Minibinder design against a MalT-like TPR domain from Hungatella hathewayi

A tyrosine, with an arginine beside it, marks one end of a largely helical site on the target, the MalT-like TPR region domain-containing protein of Hungatella hathewayi. The sequence shown may be just one domain of it. All structures and outcomes here are computed, and none comes from an experiment.

Target sequence: MSLSNRLIQQYQNSMTTNHSVFREVLKMTEECLTLAEHEFEKKGAVYMSLGNLYVTVEDWKKALEYFKLAKKQFTISNSRYLESAEMAIGIYENY

Starting binder, 69 residues: MSERRKRKLYRVLRESGLSEEEARELVEALDFVSGDIGKIVFIVYYALAGNVPAKKVLEAIDILLEEED

The predicted pose of the binder on its target:
């Protein structure tokens, strides 16, 4: 396993086993959303991050809510990442 | 990633207080992660673990969202 794969696995494990770390990451992303309020593509990227964070803790309902918010931001900004949000919605909508 | 994008990310990470080794390793890890959205998710988590401020995280996201020439 490469170093980068190991770091990714470690981050995912920390999120599922340490609620304090998860809560701190949520706080960071909320600060990012505040600072990026009018930068729609960047806001959409932060919403994608939030969606993925909730996937790691198996909160499918919240994950889906954030992916839909990301889609809204990417639609407004005509972002090339709109399809990424749509794919995430399709994956998780029936979880 | 382009060398230009790697240098920009490295600089932002060093400005955030990461050591030369930490910044280099994080940029290398980001290069391995597939897709810009995946890299953004990874940087948000790793940045918090390294006490990187939200403003610097947003600078890194800006770099990852740029279209490369």
């Amino acid at each position: 396993m490469s170093l980068s794969n190991r770091l990714i696995q470690q981050y995912q494990n920390s999120m599922t086993t340490n609620h304090s770390v998860f809560r701190e990451v949520l706080k960071m992303t909320e600060e990012c959303l505040t600072l990026a309020e009018h930068e729609f593509e960047k806001k959409g990227a932060v919403y994608m991050s939030l969606g993925n964070l909730y996937v790691t803790v198996e909160d499918w309902k919240k994950a889906l809510e954030y992916f839909k918010l990301a889609k809204k931001q990417f639609t407004i900004s005509n972002s090339r990442y709109l399809e990424s949000a749509e794919m995430a919605i399709g994956i998780y909508e029936n979880y | 990633m382009s060398e230009r994008r790697k240098r920009k990310l490295y600089r932002v990470l060093r400005e955030s207080g990461l050591s030369e080794e930490e910044a280099r390793e994080l940029v290398e890890a980001l290069d391995f992660v597939s897709g810009d959205i995946g890299k953004i998710v990874f940087i948000v988590y790793y940045a918090l673990a390294g006490n990187v401020p939200a403003k610097k995280v947003l600078e890194a996201i800006d770099i990852l969202l740029e279209e490369e020439d």

The binder begins with its third helix lying across the target, from Leu7 and Tyr11 to Ser49 and Tyr81. Its fourth helix runs past target Cys32 and Lys42. Replacements always refer to the binder, and each round is built on and compared with the current lead, initially the starting design.

Round 1. F42Q+V57A ranks lower. Binder Phe42 lies against target Leu7 and Ile8, whereas the glutamine meets target Asn52 in a shifted pose. The alanine at 57 only grazes target Cys32, which the valine contacts well. Both replacements remove nonpolar surface, and either could account for the drop.

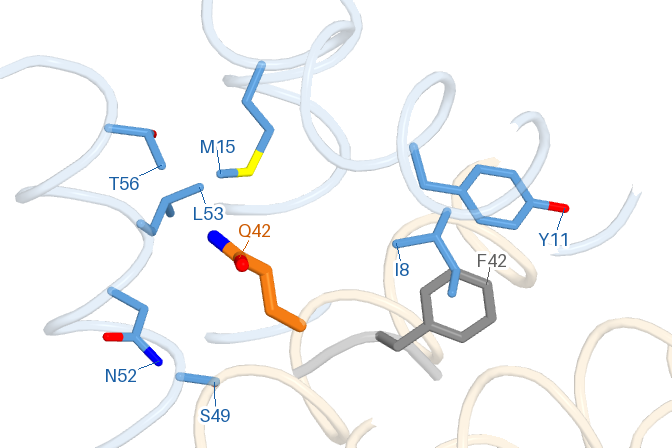
F42Q near target Ile8, Tyr11 and Asn52, with the old side chain in gray, the new one in orange and target residues in blue. Each close-up shows one of several predicted models, with close polar atoms joined by dashes; only those that persist from model to model count as bonds in the text.

Round 2. Y45F+V57P is predicted to weaken binding. Binder Tyr45 touches target Tyr11, Ser14 and Met15 and hydrogen-bonds to Ser14. Phenylalanine lacks the hydroxyl and turns up beside target Cys32, Val46 and Ser49 instead. Position 57 moves from target Cys32 to Met28, and a proline there may also strain the fourth helix.

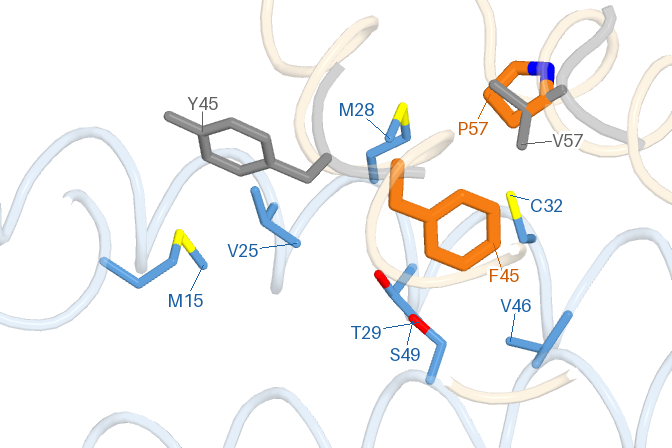
Y45F+V57P with target Met15, Met28, Cys32, Val46 and Ser49.

Round 3. With V33A+K55I, the design ranks lower. Binder position 33 has no stable contact before or after, and position 55 just brushes target Leu35 in both forms. Elsewhere, binder Phe42 loses target Leu7, and target Tyr11 passes from binder Tyr45 to Tyr46. The edited residues' own contacts do not explain the result.

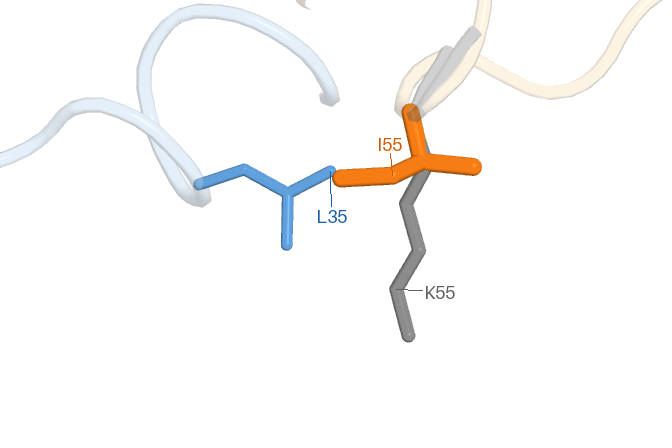
K55I beside target Leu35.

Round 4. F32L+L58R ranks far lower, and the complex cannot be modelled with confidence. In the current lead, binder Phe32 rests on target Ser4, while binder Leu58 sits among target Cys32, Leu35, Ala36 and Lys42. Arginine would bring a positive charge into a mostly nonpolar patch next to a lysine, a plausible but unseparated cause.

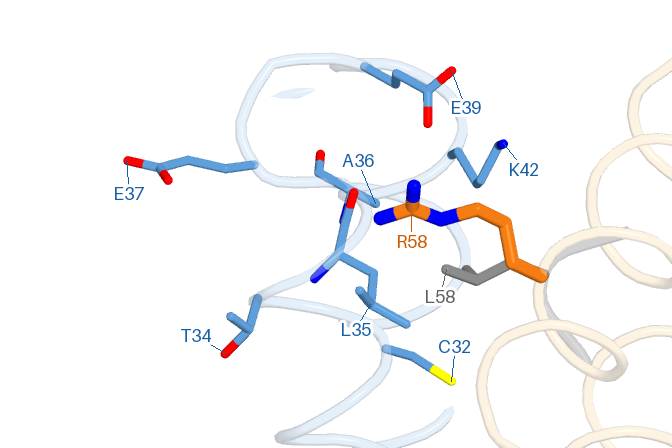
L58R laid onto the earlier design's pose, with target Cys32, Leu35, Ala36 and Lys42.

Round 5. A54R+L58Q is predicted to bind much more weakly, again with no reliable placement. Binder Ala54 lies close against target Glu31, where arginine offers a complementary charge but much more bulk. Glutamine at 58 is neutral, so if that position is responsible, losing the nonpolar leucine is enough even without added charge.

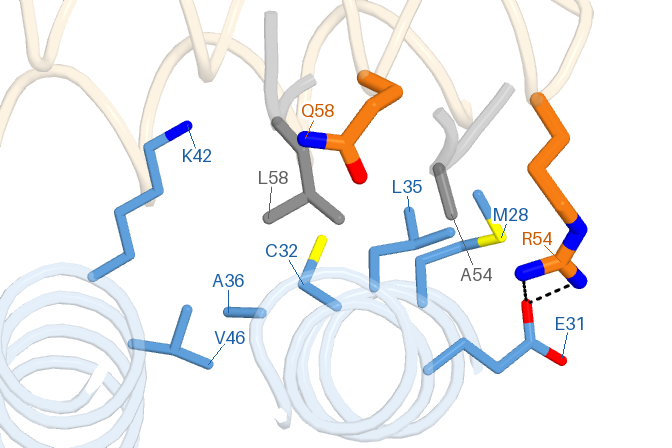
A54R+L58Q with target Glu31, Cys32, Leu35 and Lys42.

Round 6. D36R+E67D ranks far lower and leaves the binding mode uncertain. In the current lead, binder Asp36 and Glu67 both form salt bridges with target Arg80, and Asp36 also hydrogen-bonds to target Tyr81. One replacement reverses a charge and the other shortens an acid's reach, so together they probably undo the pairing with Arg80.

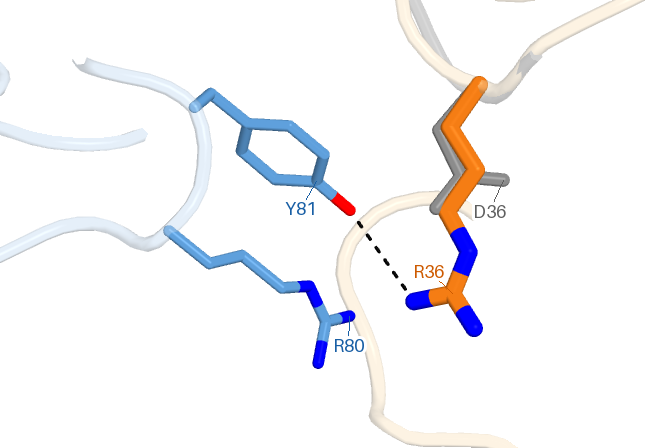
D36R near target Arg80 and Tyr81.

Round 7. F42W+L58K is predicted to weaken binding greatly, and no trustworthy pose emerges. Tryptophan may be too large for the place binder Phe42 occupies on target Leu7 and Ile8. Lysine, though, is the third polar substitute for binder Leu58 to accompany such a collapse. That pattern points to position 58, although each case includes another replacement.

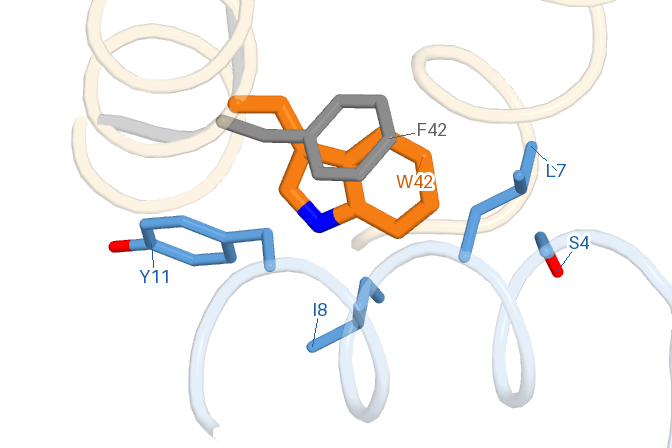
F42W laid onto the earlier design's pose, with target Ser4, Leu7, Ile8 and Tyr11.

Round 8. V41P+V44I ranks higher. Binder Val44 hardly reaches the target, but isoleucine, one carbon larger, settles against target Val25, Met28 and Thr29. Proline at 41 keeps target Ser49 and trades Asn52 for the nonpolar Leu53. Binder Ile37 also gains target Ala45 and Phe74, while the fourth helix sheds some contacts. Better nonpolar filling along the third helix is a likely reason, and both replacements enter the current lead.

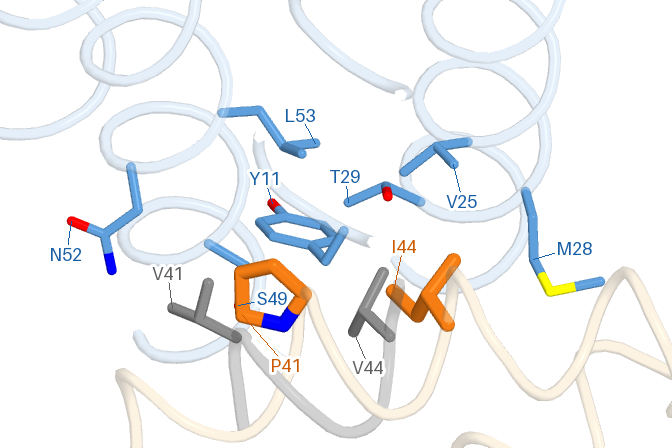
V41P+V44I with target Val25, Met28, Thr29, Ser49 and Leu53.

Round 9. V33S+Y45D is predicted to bind far more weakly. Binder Val33 now touches target Ile8, a contact that serine does not hold. Binder Tyr45 spans target Tyr11, Ser14, Val21 and Val25, but aspartate retains only Tyr11 and loses the hydrogen bond to Ser14. A short, charged side chain seems poorly suited to this largely nonpolar recess.

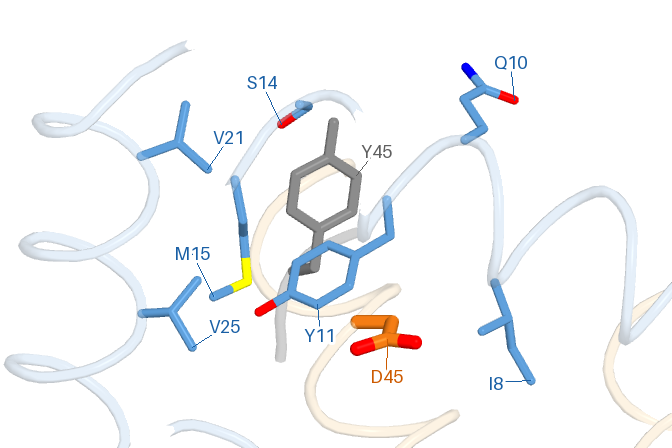
Y45D with target Tyr11, Ser14, Val21 and Val25.

Round 10. Y45F+E66Q ranks lower. This time the phenylalanine stays by target Tyr11, Ser14 and Val21, though it loses Val25 and the Ser14 hydrogen bond. Binder position 66 gives up a backbone hydrogen bond to target Arg80, and binder Arg5 comes near that like charge. Both designs with Phe45 drop, which suggests the hydroxyl is useful without isolating its effect.

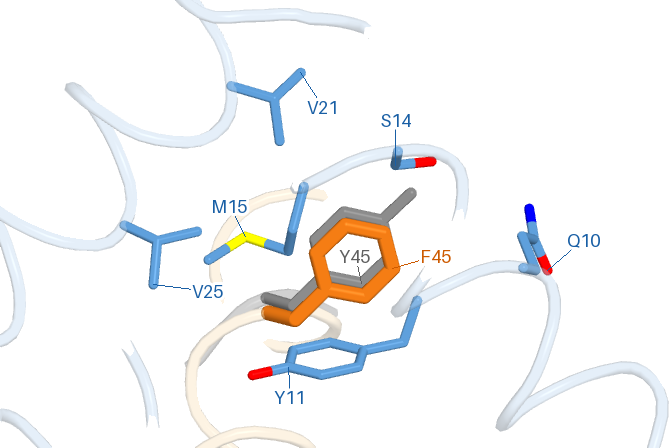
Y45F with target Tyr11, Ser14, Val21 and Val25.

Round 11. D36S+I40L is predicted to weaken binding sharply. Binder Asp36 hydrogen-bonds to target Tyr81, and binder Ile40 lies on target Ala45 and Ser49. Neither new residue keeps a lasting contact, and binder Ile37 loses target Phe74. Serine is probably too short, while leucine, though the same size as isoleucine, branches at a different point.

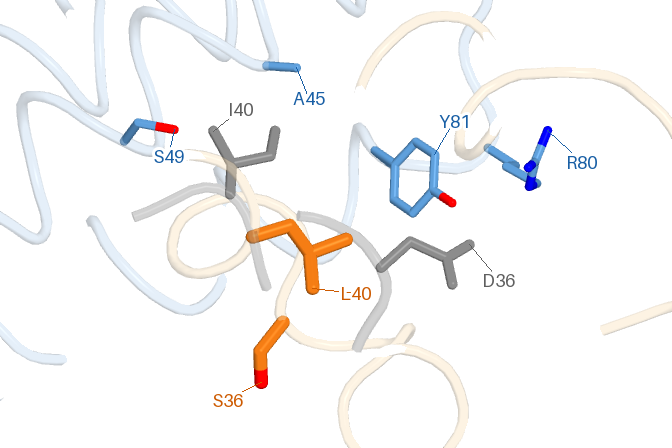
D36S+I40L with target Ala45, Ser49, Arg80 and Tyr81.

Round 12. I37F+P41M ranks far higher. Binder Phe37 keeps the isoleucine's contacts with target Ala45, Met48, Phe74 and Tyr81, and adds Ser49, including a hydrogen bond involving the backbone. Binder Met41 extends beyond target Ser49 and Leu53 to reach Tyr11, Met15 and Leu50. The larger side chains appear to fill spare room, and removing proline may also steady the helix. Both are carried forward into the current lead.

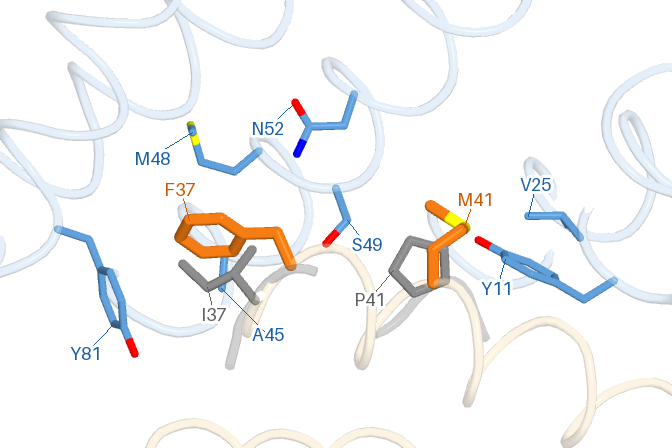
I37F+P41M with target Tyr11, Ala45, Met48, Ser49 and Tyr81.

Round 13. With E25Y+M41S, the design is predicted to bind much more weakly. Binder position 25 touches target Leu3 as either glutamate or tyrosine. Serine at 41, however, keeps only target Leu53 of the methionine's partners, and binder Phe37 loses its hydrogen bond to target Ser49. The emptied space around position 41 is the likelier cause.

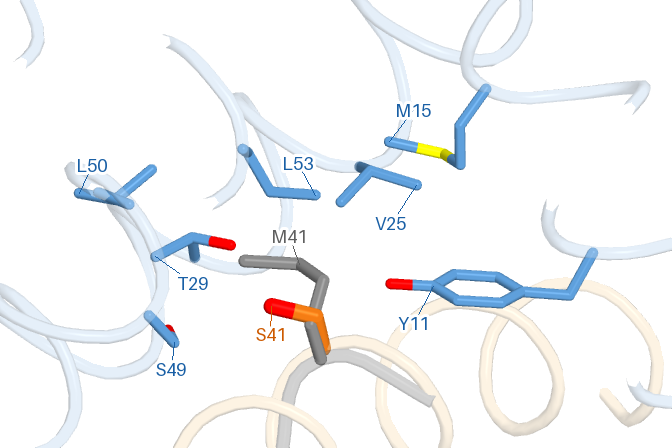
M41S with target Tyr11, Met15, Ser49, Leu50 and Leu53.

Round 14. F32T+K55V ranks lower. The ring of binder Phe32 covers target Ser4, whereas the smaller threonine only skims target Ile8. Position 55 remains at the fringe of target Leu35, and binder Asp62 no longer lies against target Lys42. The contacts point more toward the missing ring than toward the valine.

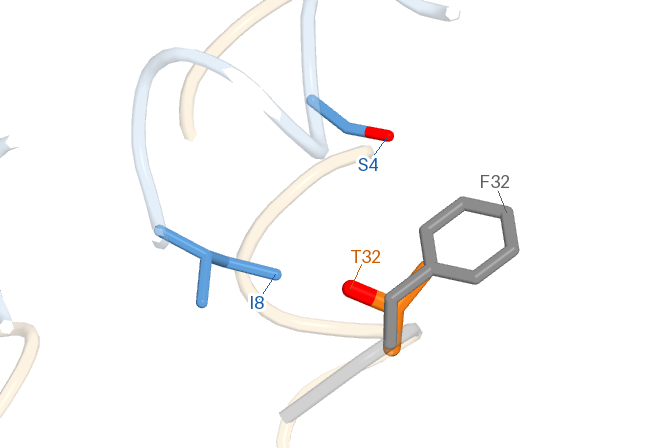
F32T near target Ser4 and Ile8.

Round 15. A29V+I44L ranks far lower. Binder position 29 moves from target Ser4 and Leu7 to Ile8, and position 44 from target Met28 to Thr29. Binder Phe37 also loses its packing against target Ser49, and binder Met41 loses target Met15. These chemically mild changes may disturb how the helices seat, but their effects cannot be separated.

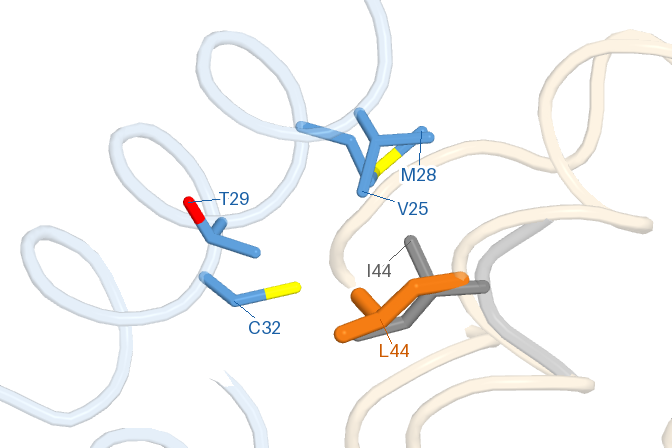
I44L with target Val25, Met28, Thr29 and Cys32.

Round 16. M41L+L65K is predicted to weaken binding substantially. Leucine at 41 holds target Tyr11, Met15 and Leu53 but misses Ser49 and Leu50, perhaps lacking methionine's reach and flexibility. Lysine at 65 gains a salt bridge to target Glu41 and keeps Tyr81 and the backbone hydrogen bond to Arg80, while giving up Lys42 and Ala45. The new charge pair apparently cannot offset the lost packing.

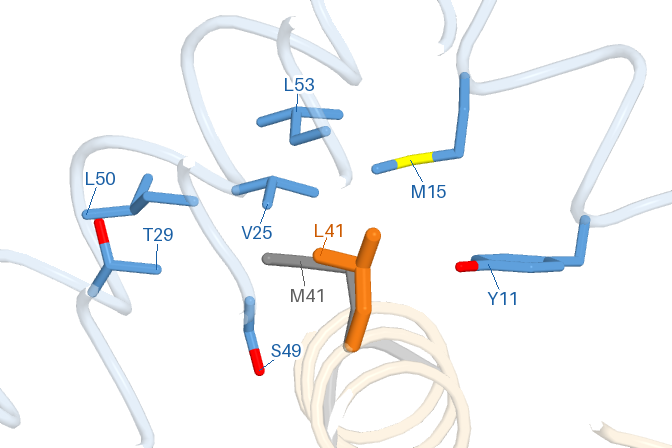
M41L with target Tyr11, Met15, Ser49, Leu50 and Leu53.

Round 17. F37M+Y45L ranks far lower. Methionine at 37 retains target Ala45, Met48 and Tyr81 but loses Phe74 and Ser49, hydrogen bond included. Leucine at 45 touches only target Tyr11, where the tyrosine also reaches Ser14, Met15 and Val21. Both are hydrophobic, so nonpolar character alone does not seem to substitute for the two rings.

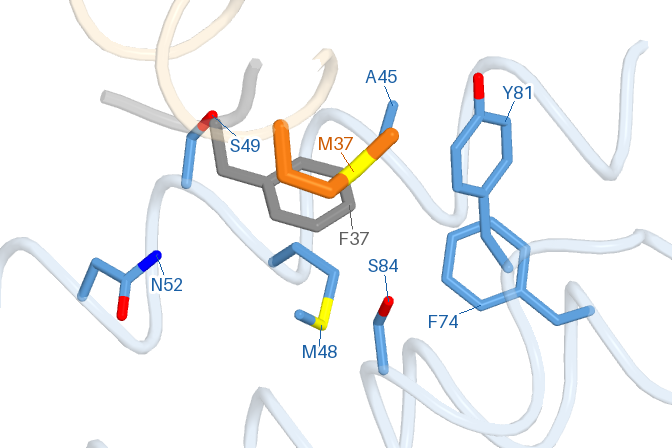
F37M with target Ala45, Met48, Ser49, Phe74 and Tyr81.

Round 18. F37L+Y46N is predicted to bind far more weakly. Leucine at 37 loses target Ser49 and Phe74, just as methionine does. Binder Tyr46 lies on target Leu7 and hydrogen-bonds to its backbone, whereas asparagine makes only glancing contact with target Tyr11. Binder Met41 also loses target Tyr11 and Met15, so the damage may involve much of the third helix.

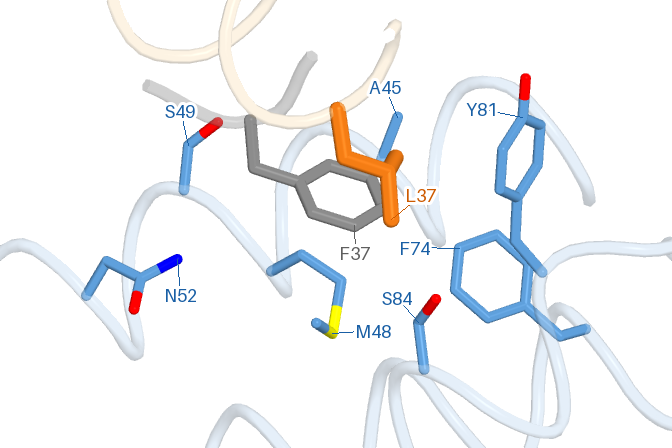
F37L with target Ala45, Met48, Ser49, Phe74 and Tyr81.

Round 19. E28Q+K55L ranks about the same. Before and after, binder positions 28 and 55 only brush target Ser4 and Leu35, respectively. Binder Met41 loses target Met15 with no clear cost. These edge positions seem to contribute little directly, and the current lead is unchanged.

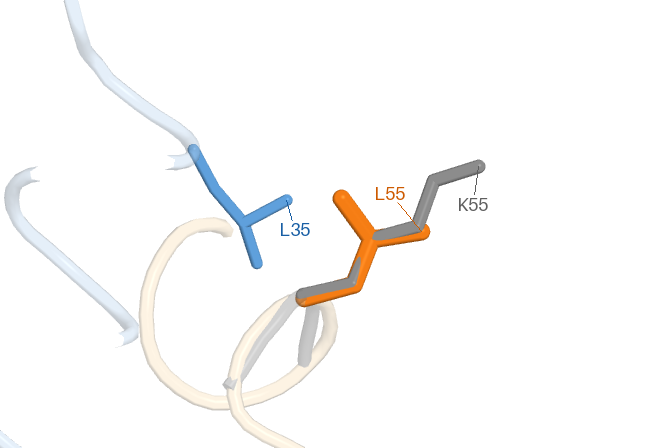
K55L beside target Leu35.

The best design overall comes from round 12 and differs from the start by I37F+V41M+V44I. It ranks far higher than the starting design, and its interface is predicted with confidence.

Final binder: MSERRKRKLYRVLRESGLSEEEARELVEALDFVSGDFGKIMFIIYYALAGNVPAKKVLEAIDILLEEED

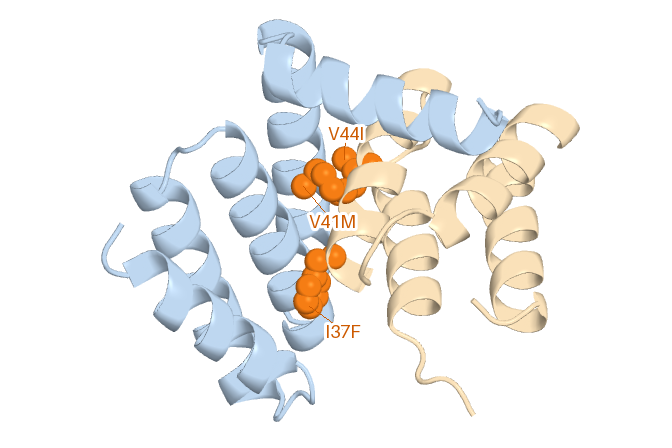
The whole final complex, with the target in pale blue, the binder in pale orange and the side chains that differ from the start as orange spheres.

Because replacements come in pairs, preferences at single positions are inferences. The predictions favor a third helix that fills the target's nonpolar surface closely. That means an aromatic ring at binder position 37, reaching target Phe74 and Tyr81, and a long, flexible methionine at 41, between target Tyr11 and Leu50. Isoleucine suits 40 and 44, and phenylalanine suits 42. Tyrosines at 45 and 46 combine packing with hydrogen bonds to target Ser14 and the Leu7 backbone.

Around that core, the predictions favor binder Ala29 and Phe32 by target Ser4, and binder Val57, Leu65 and especially Leu58 along the fourth helix. Acidic side chains fit the margins, with binder Asp36 at target Tyr81, Asp62 at target Lys42 and Glu67 at target Arg80. They disfavor polar residues at binder position 58, smaller side chains in place of the interface rings, a positive charge at 36, and leucine as a stand-in for the core isoleucines or methionine.